The binder covers a mostly helical surface of a bacterial chorismate mutase/prephenate dehydratase, where a long strip of leucine, isoleucine and valine side chains is bordered by lysines and arginines. All structures and changes in binding described here are a prediction model's estimates, plausible but not measured.

Target sequence: MKIDLLRQKIDKIDAKLVELIGKRFYISEQIGVIKKREGVKVFDKKREGDVMKSVEGLAKKVGIGEKVIEKIYKIILVESRKRQG

Starting binder: GDDDDDDEDELEEQLNQLVLLYFLFLYFFWKDIIDDAKDPIAKNPEFKKELIEIIRQDFNEEMELFGDDLSEEQREFFRSLADELVRRVENAS

Backbone model:
């Protein structure tokens, strides 16, 4: 009973994570359209480095695995950059 | 039995980690939007107000859904992050 409830909650949060990641990719595409129209560079290496440092710091503060979060978020940033165009 | 208790502890820790991850992604999702929209925010007081309401509603809704899977300290921390996002919007210039 209790295990089944926990599994249902995990399934629900997994679905929410997928939805949020998809929403992030969609917005990245829209940001790319705006940046291309305005002649702004899509990729900003310094900003991505700053984002990764911020992600690492918050992961540490909340007690979640820093290295795992780094790998996950780096994949998200790479895909977001591709979708920006 | 003992095996069930170990599985439940593992699943509870997994759930806590996933909820933490979700709230971190939610925070960075909004932070990126705010940073990219600084000029529209600074120039449009009604857009600024609407954005603040949406951010607060988003965090409140997810806290109602998953807040019980976080410690009180973790809930307070993410509430403080939501307040930081609101201040980011308010201070956009």

The binder is a 93-residue minibinder. Its long first helix lies along the hydrophobic strip, and its second and third helices touch the flanks. Each trial mutates the parent, meaning the best design so far, and mutations always refer to binder residues.

## Trial 1: positions 25, 27 and 78

With Phe25Tyr, Tyr27Phe and Phe78Ile, computed binding goes down. In the parent, Phe25 sits among target Leu17, Leu20, Ile21, Ile72, Tyr73 and Ile76, while binder Tyr27 and Phe78 touch target Leu58 and Val62, respectively. The variant cannot be placed reliably. Burying a hydroxyl at position 25 may be costly, but any of the three mutations could be responsible.

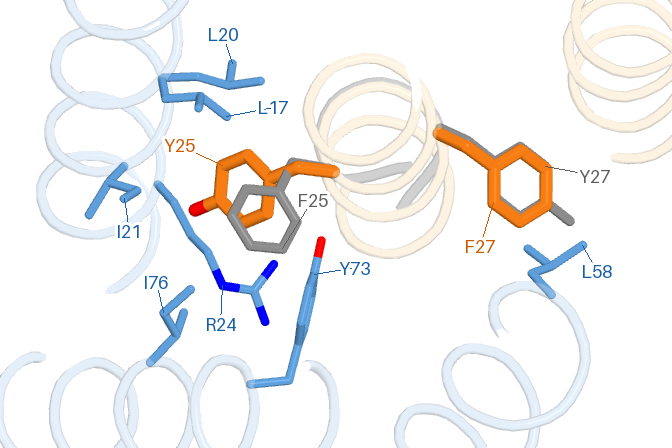
Phe25Tyr and Tyr27Phe near target Leu17, Leu58 and Tyr73, with old side chains gray, new ones orange and target residues blue. Throughout, dashed lines are the polar contacts of just the one model drawn; the text goes by what most predictions agree on, which may be fewer bonds.

## Trial 2: position 66

Phe66Tyr leaves predicted affinity about the same, and the parent stays. The ring still rests against target Ile13 and Lys16 but leaves Lys12, and binder Leu24 loses target Ala59. This lysine-lined edge seems to tolerate a hydroxyl without rewarding it.

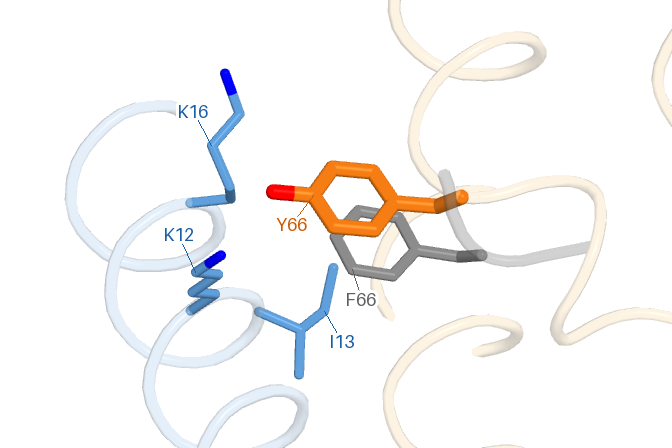
Phe66Tyr beside target Lys12, Ile13 and Lys16.

## Trial 3: position 22

Tyr22Phe makes a poorer predicted binder. The parent's tyrosine lies against target Ile13, Lys16, Leu17 and Leu20, whereas the variant has no dependable modelled position. Only the hydroxyl is removed, so it appears to matter, although the contacts do not show why.

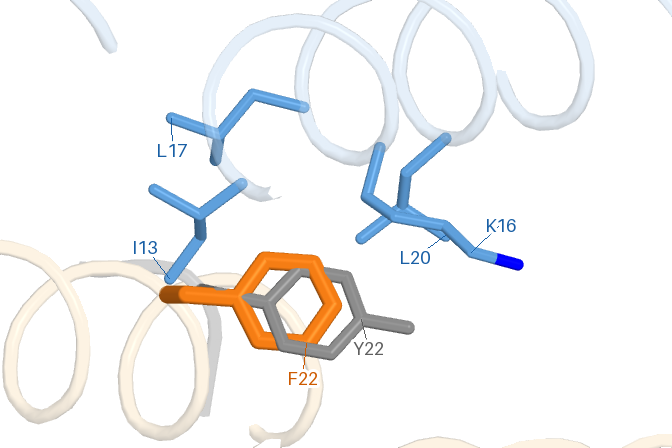
Tyr22Phe with target Ile13, Lys16, Leu17 and Leu20.

## Trial 4: positions 20, 32 and 40

Leu20Arg, Asp32Thr and Pro40Glu make predicted affinity rise sharply, and all three are carried forward. Binder Leu20 touches target Val62 and Ile64; the arginine keeps the Ile64 contact and hydrogen-bonds to the target backbone at Val62 and Gly63. Its long stem and hydrogen-donating tip suit a loop with accessible carbonyls.

Binder Thr32 gives up a salt bridge to target Arg24, and light contacts with target Ile3 and Leu58 are lost elsewhere. Position 40 has no steady contact before or after, though removing proline may help the helix. The arginine is a plausible source of the gain, but is not tested alone.

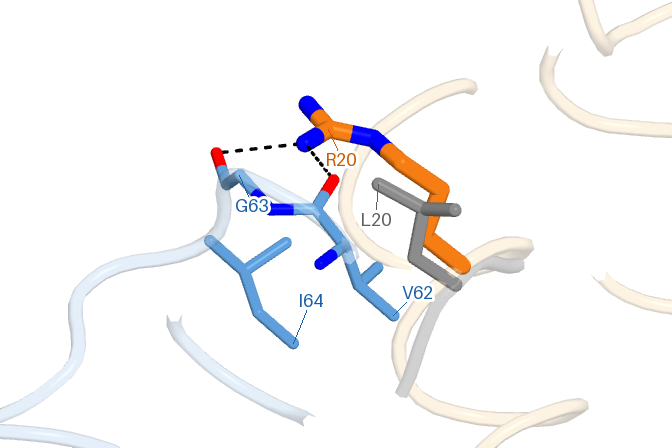
Leu20Arg beside target Val62, Gly63 and Ile64.

## Trial 5: position 18

Leu18Pro sends computed binding far down. The leucine meets target Ile10 and Ile13, and no trustworthy complex emerges after the mutation. Proline lacks the backbone NH that a helix needs, so it probably distorts the main binding helix as well as removing packing.

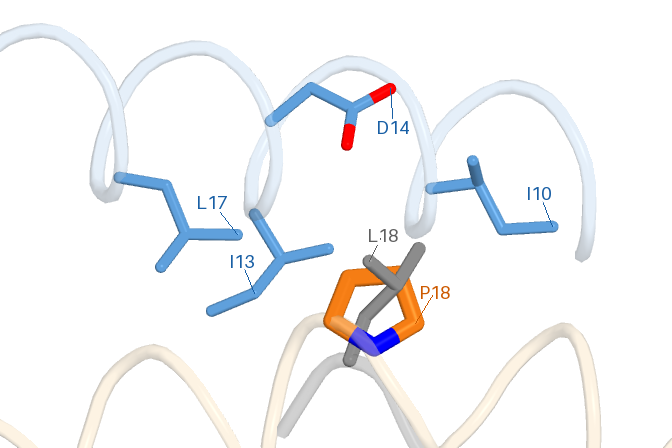
Leu18Pro, laid onto the parent's pose, with target Ile10, Ile13, Asp14 and Leu17.

## Trial 6: positions 15, 20 and 25

The combination of Leu15Asn, Arg20Leu and Phe25Trp is far inferior by the score, and its placement is uncertain. Asparagine replaces a leucine lying on target Lys9 and Ile10, and leucine at position 20 cannot make the arginine's hydrogen bonds. Tryptophan may also crowd the pocket around target Leu17 and Tyr73. These possible costs cannot be separated.

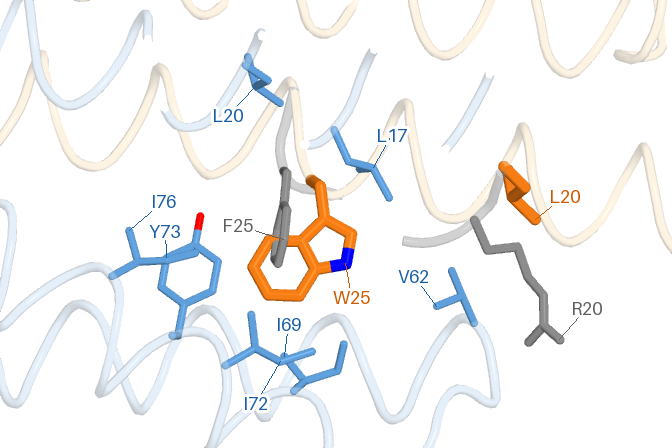
Phe25Trp and Arg20Leu with target Leu17, Val62, Ile72 and Tyr73.

## Trial 7: position 29

Phe29Tyr gives a better predicted binder, which becomes the parent. The ring keeps target Leu20, Lys23 and Arg24 as neighbours and loses Ile27. A hydroxyl may suit the charged surroundings, but no new contact explains the gain.

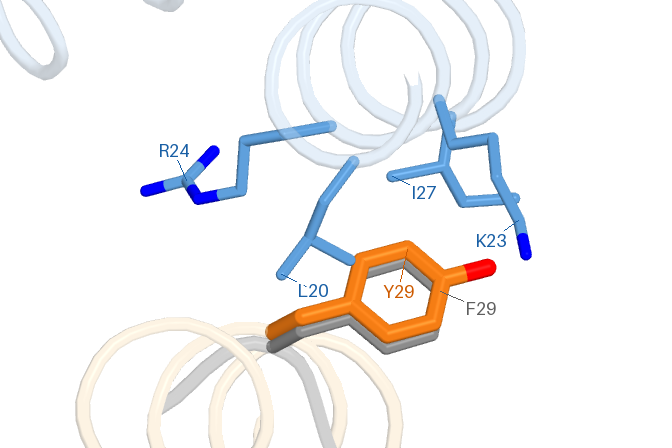
Phe29Tyr among target Leu20, Lys23, Arg24 and Ile27.

## Trial 8: positions 21, 28 and 62

After Leu21Met, Phe28Asp and Glu62Gly, computed binding goes up, and the set is kept. Binder Phe28 lies against target Ser54, Val55, Leu58 and Tyr73. The aspartate still touches Val55 and Tyr73, and adds a salt bridge to target Arg24 and a hydrogen bond to Tyr73. These partners probably offset the cost of bringing a charge into the interface.

Binder Met21 trades target Leu17 for Ile72, while Gly62 gives up a salt bridge to target Lys16. Several other contacts shift too, so no single mutation can take the credit.

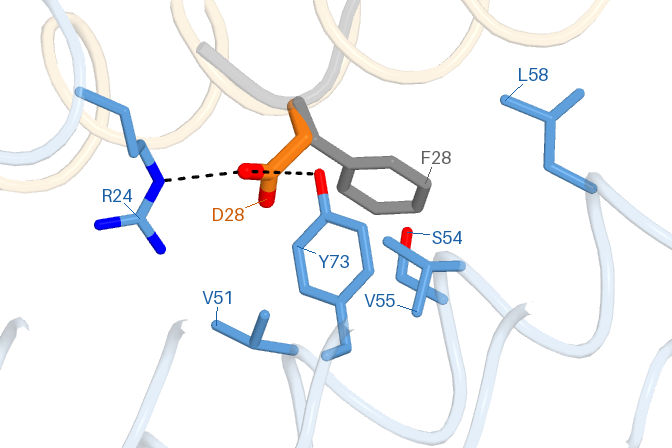
Phe28Asp with target Arg24, Val55, Leu58 and Tyr73.

## Trial 9: position 69

Asp69Phe leaves computed binding essentially unchanged and is not kept. This binder loop residue exchanges a salt bridge with target Lys9 for packing against the same lysine. Lysine offers both a charge and a hydrocarbon stem, and the two interactions may be worth about the same here.

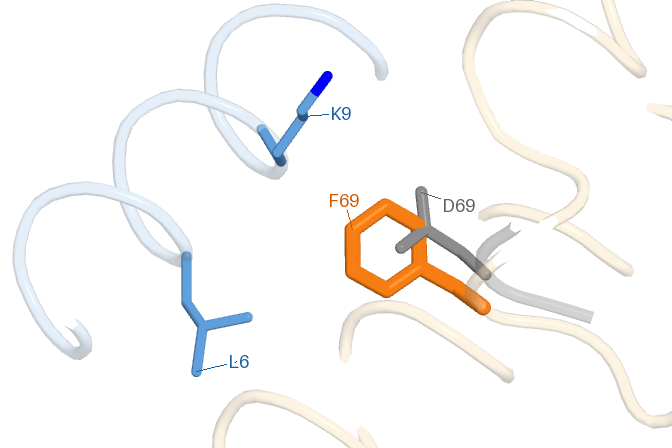
Asp69Phe near target Leu6 and Lys9.

## Trial 10: positions 28, 31 and 77

With Asp28Ser, Lys31Leu and Phe77Trp, predicted affinity falls steeply, and the model finds no convincing arrangement. Serine cannot reproduce the salt bridge to target Arg24, nor leucine the lysine's hydrogen bond to target Ser54. Tryptophan adds bulk where phenylalanine meets target Leu58, Lys61 and Val62. Each could contribute to the loss.

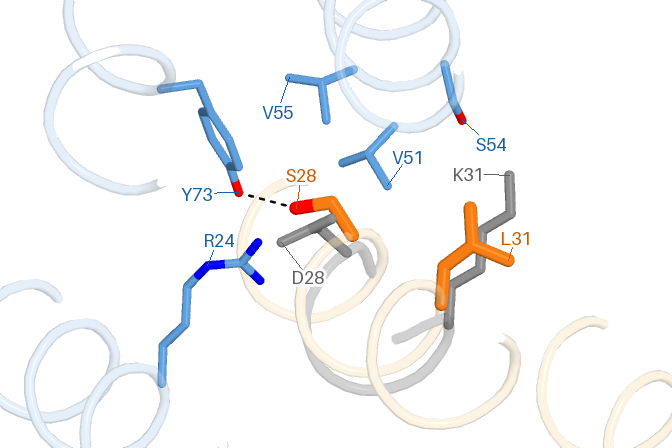
Asp28Ser and Lys31Leu with target Arg24, Ser54 and Tyr73.

## Trial 11: positions 17, 22 and 25

Gln17Lys, Tyr22Gln and Phe25Leu yield a much poorer predicted binder. Position 17 only grazes target Ile64 in either form. Binder Gln22 keeps target Ile13 and Lys16 but loses Leu17 and Leu20, and binder Leu25 reaches only Tyr73 in the target's pocket. Replacing both rings leaves the hydrophobic centre less covered, which likely accounts for much of the drop.

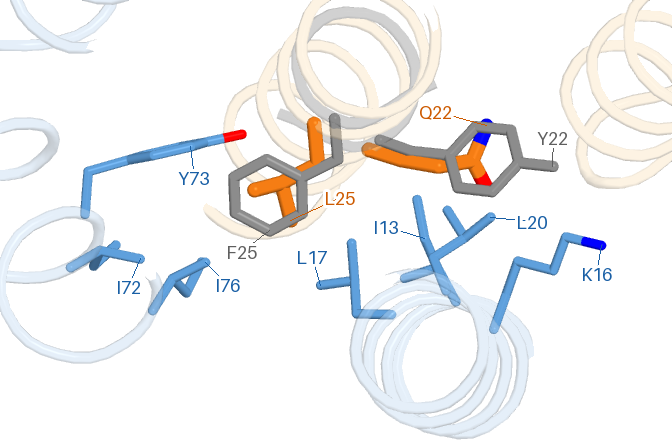
Phe25Leu and Tyr22Gln with target Ile13, Leu17, Leu20 and Tyr73.

## Trial 12: positions 11, 22 and 24

Leu11Tyr, Tyr22Ile and Leu24Ala drive computed binding far down, leaving no reliable complex to inspect. In the parent, Leu24 spans target Val55, Leu58, Ala59, Ile69 and Tyr73, a space alanine is unlikely to fill. Losing the ring at position 22 may add to the cost, as may a larger side chain beside target Ile3, Leu6 and Ile10.

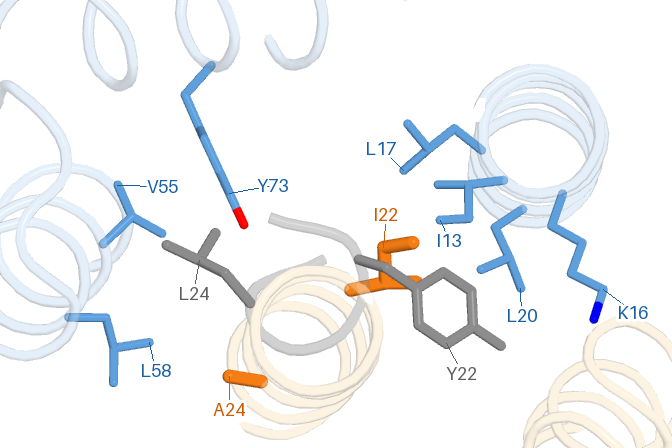
Leu24Ala and Tyr22Ile with target Ile13, Leu17, Val55 and Leu58.

## Trial 13: position 3

Asp3Thr is about level with the parent by the score and is not adopted. Neither side chain, near the start of the binder's first helix, makes lasting contact with the target, which fits the lack of effect.

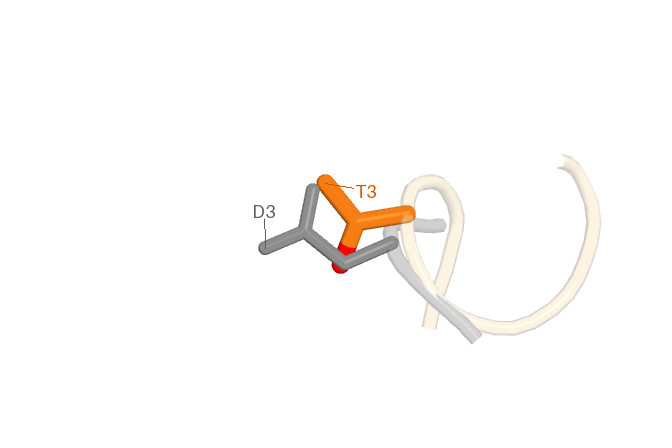
Asp3Thr, with no target residue close enough to draw.

## Trial 14: positions 3 and 69

When Asp3Thr and Asp69Phe are combined, predicted affinity holds steady, and the parent stays. Binder Thr3 remains off the interface, and Phe69 again replaces the salt bridge to target Lys9 with packing. Binder Asp36 gains a salt bridge to target Arg47, with no evident net benefit.

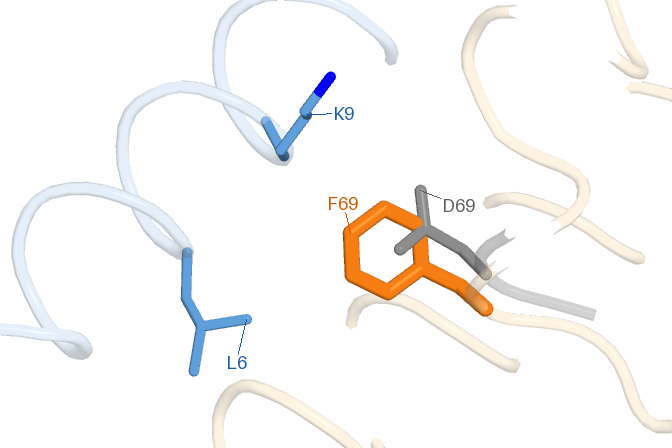
Asp69Phe beside target Leu6 and Lys9.

## Trial 15: positions 12 and 24

The variant with Glu12Trp and Leu24Thr is inferior by the score. Position 12 touches target Leu6 either way. Binder Thr24 retains only target Leu58 from the leucine's broad patch, and binder Arg20 loses its hydrogen bond to target Gly63. A short, polar side chain in this hydrophobic hollow is the likelier cause.

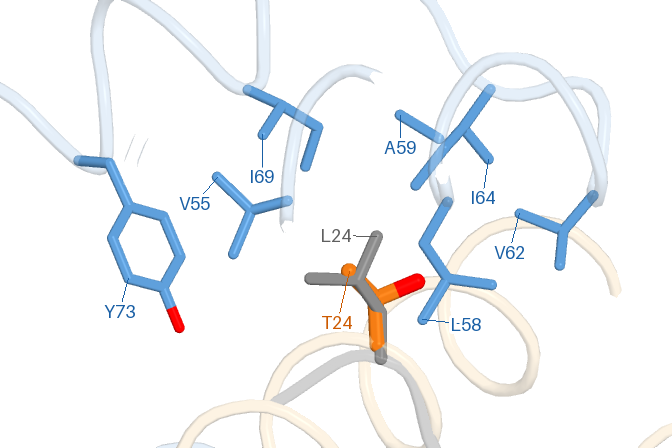
Leu24Thr with target Val55, Leu58, Ala59, Ile69 and Tyr73.

## Trial 16: positions 37 and 65

With Ala37Leu and Leu65Asp, predicted affinity rises, and both join the parent. Binder Leu37 reaches target Ile31, which alanine does not. At position 65, a leucine that only brushes target Lys12 and Lys16 becomes an aspartate forming a salt bridge with Lys12. Elsewhere, binder Asp36 pairs with target Arg47, and binder Lys31 loses its hydrogen bond to target Ser54. Both mutations match their surroundings, and either may supply the gain.

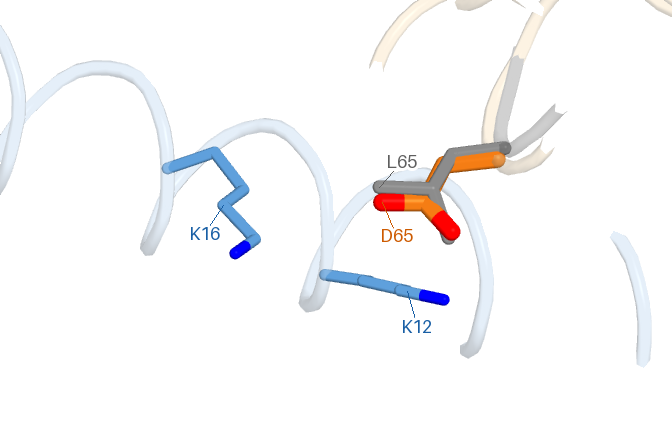
Leu65Asp beside target Lys12 and Lys16.

## Trial 17: positions 11, 25 and 35

Leu11Phe, Phe25Ala and Asp35Gln produce a far poorer predicted binder. Binder Ala25 scarcely reaches target Leu20 and Tyr73, and loses the rest of the pocket. Binder Phe11 keeps target Ile3 and Leu6 but loses Ile10, and nearby contacts with target Lys2 disappear. Position 35 remains marginal. The emptied pocket is probably the main cost, though it is not isolated.

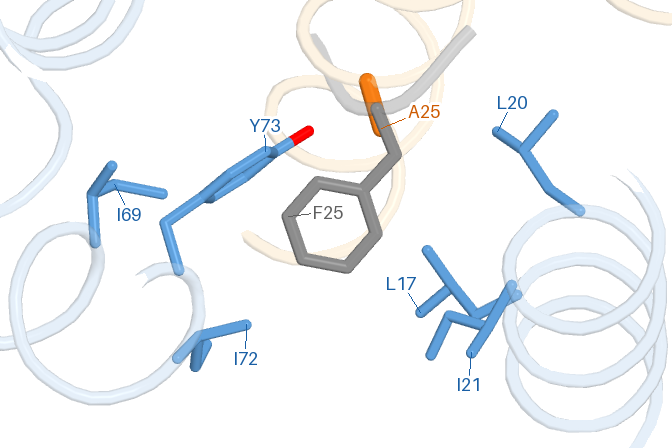
Phe25Ala among target Leu17, Leu20, Ile21, Ile72 and Tyr73.

## Trial 18: positions 24 and 89

Leu24Ile and Val89Ala make no clear difference to computed binding and are not kept. Isoleucine holds target Val55, Leu58 and Ala59 while losing Ile69 and Tyr73, and binder position 89 is off the interface. Compared with threonine, this suggests that a hydrophobic side chain of leucine's size is enough, even with different branching.

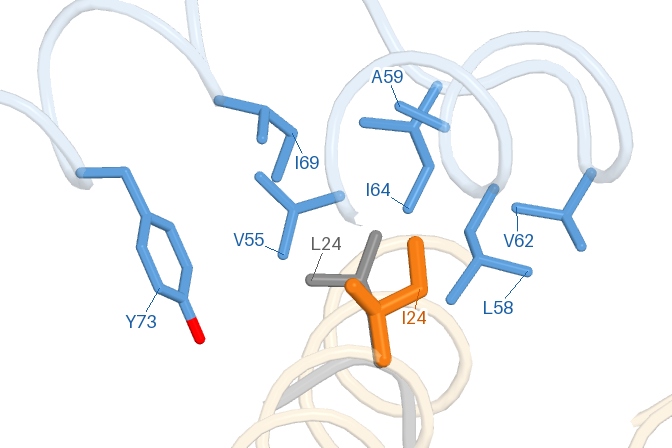
Leu24Ile with target Val55, Leu58, Ala59, Ile69 and Tyr73.

## The final design and what the predictions favor

The best design comes from trial 16 and is a far better predicted binder than the start, with a confidently modelled interface. It carries Leu20Arg, Leu21Met, Phe28Asp, Phe29Tyr, Asp32Thr, Ala37Leu, Pro40Glu, Glu62Gly and Leu65Asp.

Final binder: GDDDDDDEDELEEQLNQLVRMYFLFLYDYWKTIIDDLKDEIAKNPEFKKELIEIIRQDFNEGMEDFGDDLSEEQREFFRSLADELVRRVENAS

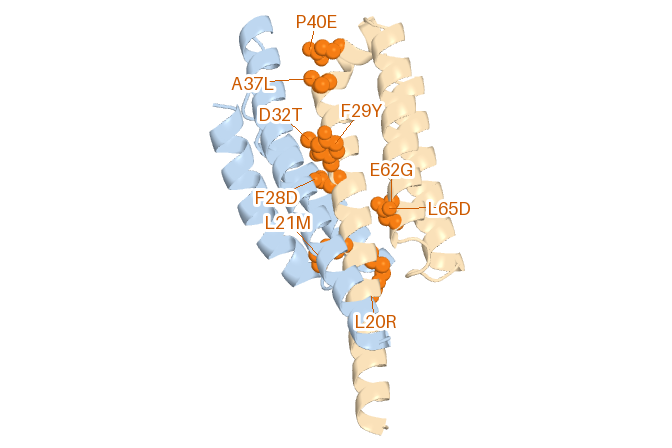
The whole final complex, with the target pale blue, the binder pale orange and side chains that differ from the start as orange spheres.

The predictions favor a long, unbroken helix with a hydrophobic central face. Binder Leu11, Leu15 and Leu18 cover the stretch around target Ile10. Binder position 22 prefers tyrosine to phenylalanine, and position 24 takes leucine or isoleucine against target Val55, Leu58 and Ala59. Binder Phe25 fills the pocket between target Leu17 and Tyr73; every variant replacing it fares worse, although each also carries other mutations.

Around that core, the favored designs give polar side chains specific partners. Binder Arg20 meets the target backbone at Val62 and Gly63, binder Asp28 meets target Arg24 and Tyr73, and binder Asp65 meets target Lys12. Binder Leu37 extends the hydrophobic face to target Ile31. All of these arrive with other mutations, whereas tyrosine at binder position 29 helps on its own. Binder positions 3, 66 and 69 tolerate the changes tried.

The predictions argue against proline in the middle of the binding helix, small or polar replacements at binder positions 22, 24 and 25, enlarging the ring at 25, and probably removing the polar pairings at 20 and 28.